The target is actin-depolymerizing factor 1 from Zea mays.

Target sequence: MANSSSGLAVNDECKVKFRELKSRRTFRFIVFRIDDTDMEIKVDRLGEPNQGYGDFTDSLPANECRYAIYDLDFTTIENCQKSKIFFFSWSPDTARTRSKMLYASSKDRFRRELDGIQCEIQATDPSEMSLDIVRSRTN

Starting minibinder: EDILDYIWRELREYMTRADRREFRRLRRLFRSGEWRRNREEFWSALERLYERLQRRKRRRERAAAQ

Predicted starting complex, target first:
Amino acid sequence: MANSSSGLAVNDECKVKFRELKSRRTFRFIVFRIDDTDMEIKVDRLGEPNQGYGDFTDSLPANECRYAIYDLDFTTIENCQKSKIFFFSWSPDTARTRSKMLYASSKDRFRRELDGIQCEIQATDPSEMSLDIVRSRTN
Amino acid sequence: EDILDYIWRELREYMTRADRREFRRLRRLFRSGEWRRNREEFWSALERLYERLQRRKRRRERAAAQ
Repeated sequence: MANSSSGLAVNDECKVKFRELKSRRTFRFIVFRIDDTDMEIKVDRLGEPNQGYGDFTDSLPANECRYAIYDLDFTTIENCQKSKIFFFSWSPDTARTRSKMLYASSKDRFRRELDGIQCEIQATDPSEMSLDIVRSRTN
Repeated sequence: EDILDYIWRELREYMTRADRREFRRLRRLFRSGEWRRNREEFWSALERLYERLQRRKRRRERAAAQ
């Protein structure tokens, strides 16, 4: 009999909150955490719509891995208001090896569960996800 | 898909013969479910293998950049 389960499950709340962010713009960002006891990806934190990029980066632990979604609002050169959904893989060098291993191996599958991601950023320190870098990916 | 599949796909080229034996042992434990009887031993062994392979990969990448 084929094994039907992959090693890491995605908690339903992850998809529910992401869909809510997409359709209703109820969150500025969502931070996700792997629970290696349950072998499951869970929602860790939700960012309110009036929070900004600084609040998002402050929500990421300096020594632990996370995945995240940030909904970036910006104005085009033609003065049109637009938004773009960014996926972040935060994997600081100081994080535990087990954590880095689990996040690296689960990233592609987890991203596929979140339909509508437009850009992806991989960061090992804050300078790799500066707002300048993020803005450069909008055009 | 699972962590063993990821390690094989990304890091198999850095495995020695001994590494491949250890990988196969860990894969058997994972797929049979036996790993759950000794969770920390399994994760520690997998972590040591992963670290060894990553160090080898980084070493080759530095050499290639020079």

All structures and binding effects described here are computed predictions, not measurements.

Trial 1: what does p.Trp43Phe/p.Tyr50Phe do in the binder's third helix?

Result: the pair is predicted to impair binding. In the parent sequence, meaning the best design so far, Trp43 lies against target Met39, Arg98, Met101 and Leu102, while Tyr50 meets target Thr97 and Met101. The swaps shrink one ring and strip a hydroxyl from the other, but the variant cannot be placed reliably, so its contacts are unknown.

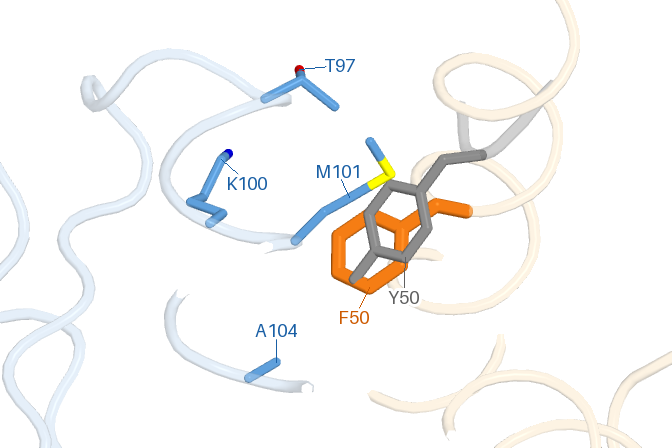
The p.Tyr50Phe swap, old side chain gray and new orange, with target Thr97, Lys100, Met101 and Ala104 in blue. Throughout, dashed lines are the polar contacts of just the one model drawn; some don't hold up in repeat predictions, and the text doesn't count them.

Trial 2: how does p.Ile3Leu/p.Arg31His fare?

Result: it underperforms in silico. In the binder's first helix, Leu3 keeps isoleucine's contacts with target Met101 and Ser105 but loses Leu102, perhaps because it branches differently. New hydrogen bonds from binder Glu1 to target Ser5 evidently do not compensate. Position 31, in the second helix, makes no lasting contact either way.

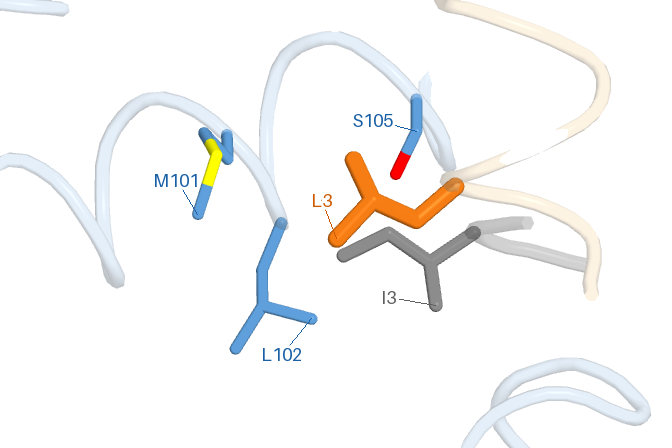
The p.Ile3Leu swap beside target Met101, Leu102 and Ser105.

Trial 3: what happens with p.Tyr6Phe/p.Trp43Phe?

Result: these swaps are predicted to impair binding, so the starting design stays. Binder Phe6, in the first helix, rests on target Ala104 and Ser105 as tyrosine does. Binder Phe43, however, holds only target Arg98, giving up Met39, Met101 and Leu102. That lost hydrophobic contact may outweigh new backbone hydrogen bonds between the binder's N-terminus and target Ser6.

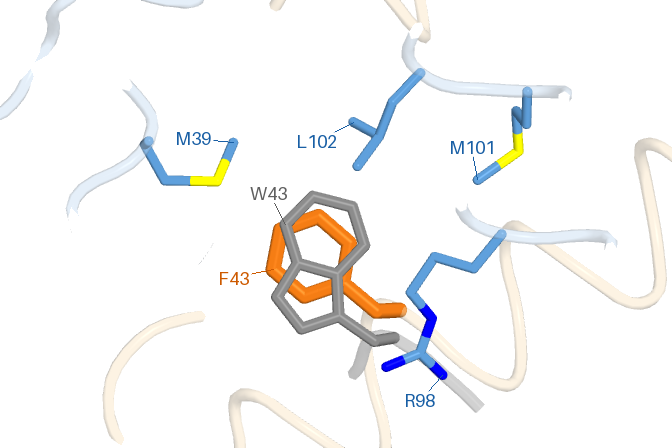
The p.Trp43Phe swap with target Met39, Arg98, Met101 and Leu102.

Trial 4: what about p.Trp43Phe/p.Leu53Ser?

Result: this combination is predicted to improve binding and becomes the parent sequence. Here Phe43 keeps target Met39 as well as Arg98. Binder Ile7 gains target Met101, binder Phe30 reaches target Ser6, and binder Arg39 hydrogen-bonds to the target's Asp36 backbone, although binder Glu51 loses its bond to target Thr97. Position 53, in the third helix, stays off the interface. The smaller ring's effect seems to depend on the accompanying swap, and neither earns the credit alone.

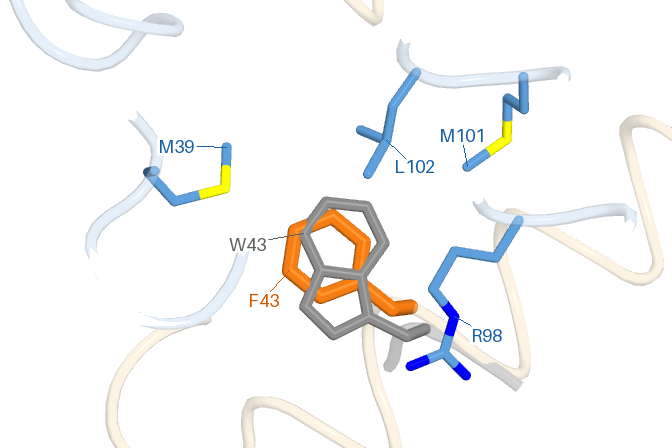
Target Met39, Arg98, Met101 and Leu102 around p.Trp43Phe.

Trial 5: how does p.Leu4Met/p.Tyr6Phe/p.Phe30Tyr compare?

Result: predicted binding is essentially unchanged, and the parent sequence stays. Binder position 4 has no stable contact before or after, and Phe6 retains target Ala104 and Ser105. In the second helix, Tyr30 only grazes target Ser6, Gly7 and Met39, whereas phenylalanine sits against the first two. Binder Arg39 also loses a hydrogen bond to the target's Thr37 backbone.

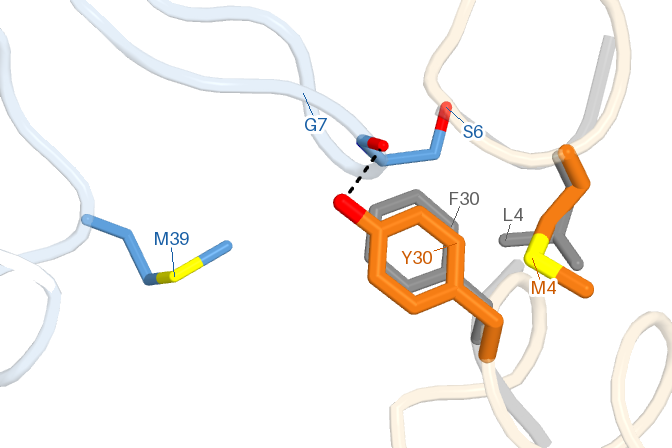
The p.Phe30Tyr and p.Leu4Met swaps with target Ser6, Gly7 and Met39.

Trial 6: what comes of p.Tyr6Phe/p.Phe30Tyr/p.Leu49Ile?

Result: it outperforms the parent sequence in silico, and all three swaps carry forward. Binder Tyr30 now hydrogen-bonds to the backbone of target Gly7, a natural use for a hydroxyl beside a loop. Binder Phe6 keeps the same partners, and position 49 in the third helix has none. Since trial 5 shares both aromatic swaps, the difference lies in changing Leu49 instead of Leu4, perhaps through helix packing.

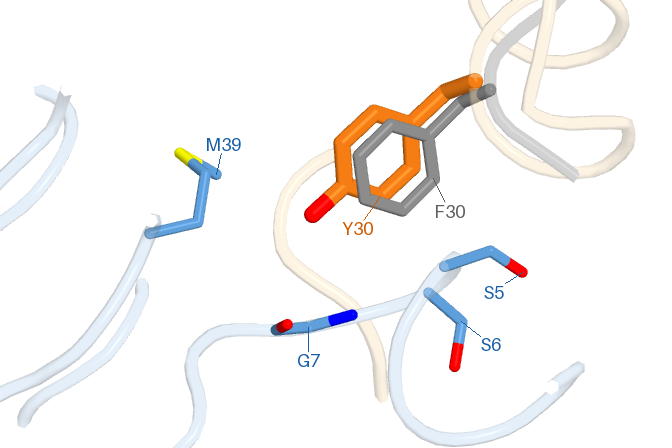
The p.Phe30Tyr swap near target Ser5, Ser6, Gly7 and Met39.

Trial 7: what does p.Leu46Tyr/p.Glu51Gln do?

Result: it is predicted to impair binding severely. In the parent's third helix, Leu46 contacts target Met101 and Glu51 brushes target Thr97. The variant has no dependable bound structure, so it is only a guess that tyrosine is too bulky for leucine's place.

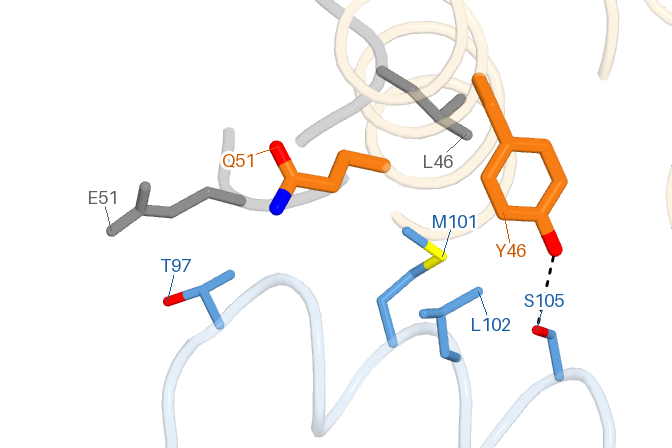
The p.Leu46Tyr/p.Glu51Gln swaps with target Thr97, Met101, Leu102 and Ser105.

Trial 8: how does the binder respond to p.Asp2Tyr/p.Trp35Val/p.Glu51Ser?

Result: it underperforms in silico by a wide margin. Binder Tyr2 trades target Ser6 for Gly7, Ser105, Ser106, Arg109 and a hydrogen bond to the Leu8 backbone. But at binder loop position 35, valine loses tryptophan's hold on target Met39 and merely skims Ser4. Binder Phe43 also leaves target Arg98, while position 51 remains marginal. The added N-terminal contacts apparently cannot replace that aromatic packing.

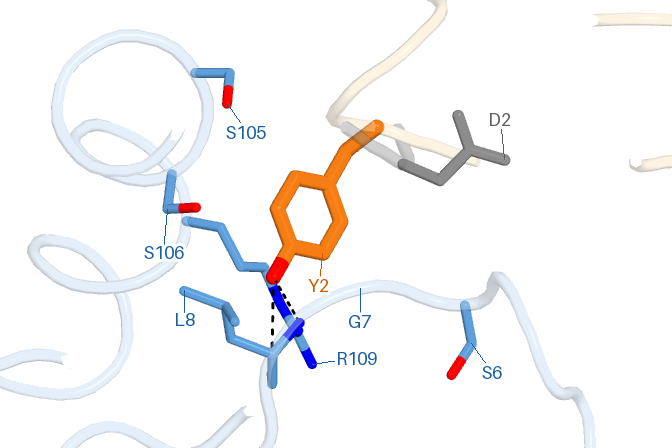
The p.Asp2Tyr swap among target Ser6, Gly7, Leu8, Ser105, Ser106 and Arg109.

Trial 9: what follows from p.Glu40Ser/p.Phe43Tyr/p.Leu46Met?

Result: these third-helix swaps are predicted to impair binding greatly. Uncharged Ser40 loses glutamate's salt bridge to target Arg98, Tyr43 keeps target Arg98 but drops Met39, and Met46 lacks leucine's contact with target Met101. The binder shifts, and its Trp35, Arg39 and Glu47 lose contacts too. Any of the three swaps could contribute.

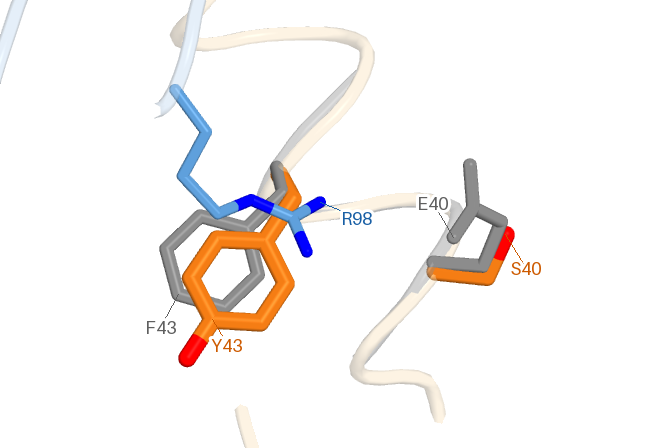
The p.Phe43Tyr and p.Glu40Ser swaps by target Arg98, with the old binder overlaid on the new pose.

Trial 10: where does p.Tyr30Trp/p.Trp35Tyr/p.Glu47Thr lead?

Result: it slightly outperforms the parent sequence in silico and replaces it. Binder Trp30 exchanges the hydrogen bond for packing against target Ser6, Gly7 and Met39, while the smaller Tyr35 hardly reaches target Ser5 and Met39. In the third helix, Thr47 keeps target Thr97 and Arg98 without glutamate's salt bridge. Binder Ile3 also gains target Leu8. The larger ring at 30 may offset the smaller one at 35.

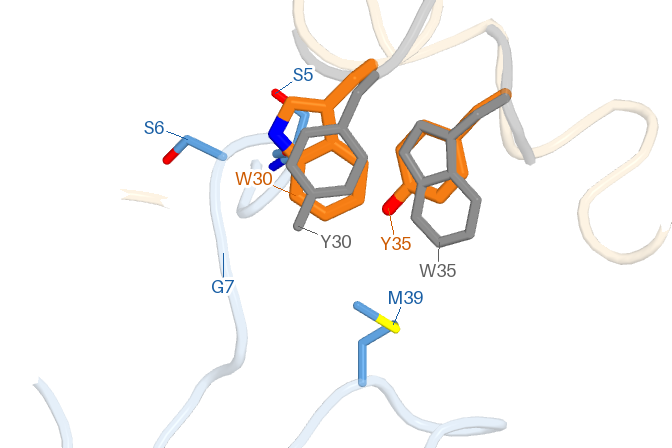
The p.Tyr30Trp/p.Trp35Tyr swaps beside target Ser5, Ser6, Gly7 and Met39.

Trial 11: what is the effect of p.Arg39Phe/p.Glu51Tyr?

Result: in silico, the variant underperforms heavily. The parent's Arg39, in the third helix, hydrogen-bonds to the backbone of target Asp36 and Thr37, and its Glu51 leans on target Thr97. A phenylalanine side chain cannot donate those bonds, a plausible cost, though no trustworthy placement emerges to show it.

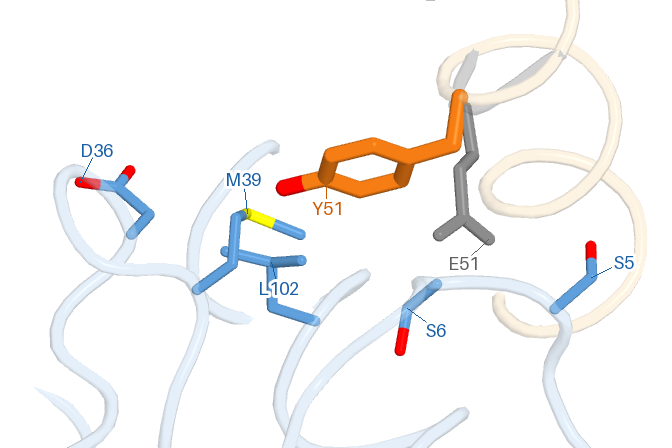
The p.Glu51Tyr swap with target Ser5, Ser6, Asp36, Met39 and Leu102, the old binder overlaid on the new pose.

Trial 12: how does p.Asp2Ser/p.Arg39Val perform?

Result: it is predicted to impair binding. Binder Ser2 touches target Ser6 just as aspartate does, but Val39 forfeits the backbone hydrogen bonds and only brushes target Asp36 and Arg98. Losing arginine's reach and donor groups is the likelier cause, even though binder Arg36 gains a bond to the target's Ser4 backbone.

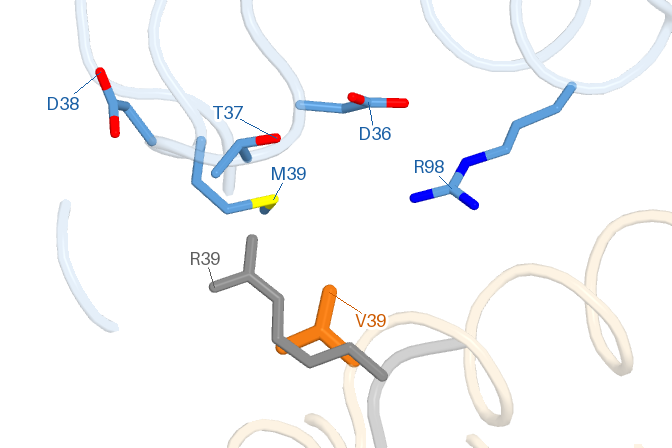
The p.Arg39Val swap near target Asp36, Thr37, Asp38, Met39 and Arg98.

Trial 13: what does p.Arg12Gly/p.Arg31His/p.Thr47Glu bring?

Result: the trio underperforms in silico. Binder Glu47 restores its salt bridge to target Arg98 and binder His31 picks up target Ser4, but binder Asp2 and Trp30 lose target Ser6, and binder Ile3 loses target Ser105. Position 12 stays out of contact, although glycine could loosen the first helix. The contacts do not single out a cause.

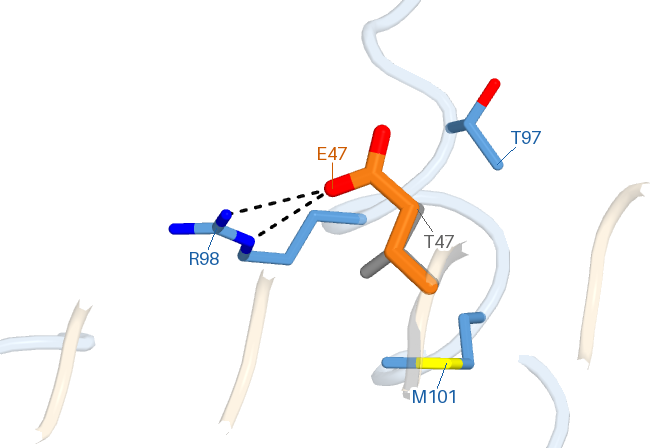
The p.Thr47Glu swap with target Thr97, Arg98 and Met101.

Trial 14: what happens with p.Asp5Gln/p.Tyr35Trp?

Result: the pair is predicted to improve binding slightly and is kept. Restored Trp35 settles against target Met39, which binder Trp30 relinquishes. The broad ring probably suits methionine better than tyrosine does. Binder position 5, in the first helix, has no persistent contact, but removing its charge could also matter.

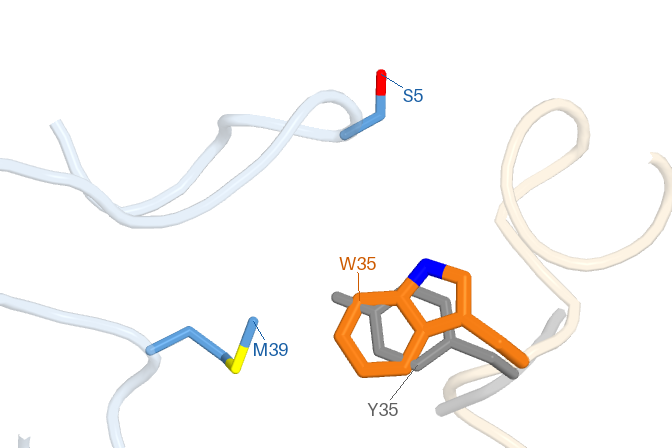
The p.Tyr35Trp swap beside target Ser5 and Met39.

The design from trial 14 is the best overall and far outperforms the start in silico, with a confidently predicted interface. It carries p.Asp5Gln/p.Tyr6Phe/p.Phe30Trp/p.Trp43Phe/p.Glu47Thr/p.Leu49Ile/p.Leu53Ser.

Final sequence: EDILQFIWRELREYMTRADRREFRRLRRLWRSGEWRRNREEFFSALTRIYERSQRRKRRRERAAAQ

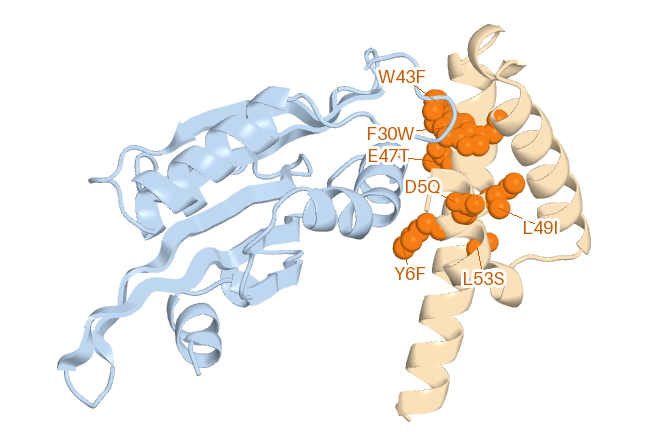
The whole final complex, target pale blue and binder pale orange, with side chains that differ from the start as orange spheres.

What does this target want from a binder? The predictions favor largely hydrophobic cover along the target helix from Thr97 to Ser105. Binder Ile7, Leu46 and Tyr50 gather around target Met101, while binder Ile3 and Phe6 cover target Ser105. Target Arg98 takes a salt bridge from binder Glu40 and packing from binder Phe43 and Thr47, with a second salt bridge appearing unnecessary.

At the edges, the predictions favor large rings and long hydrogen-bond donors. Binder Trp35 and Phe43 meet target Met39, and binder Trp30 lies against target Ser6 and Gly7. Binder Arg39 bonds to the target backbone at Asp36 and Thr37, and binder Arg36 does so at target Ser4.

They disfavor designs that make binder position 39 hydrophobic, shrink Trp35 to valine, or replace Glu40, Leu46 or Glu51, although each of those swaps comes with others and shares the blame. Extra contacts at the binder's N-terminal tip turn up repeatedly in underperforming variants, so they look like a poor trade for packing around target Met39, Arg98 and Met101.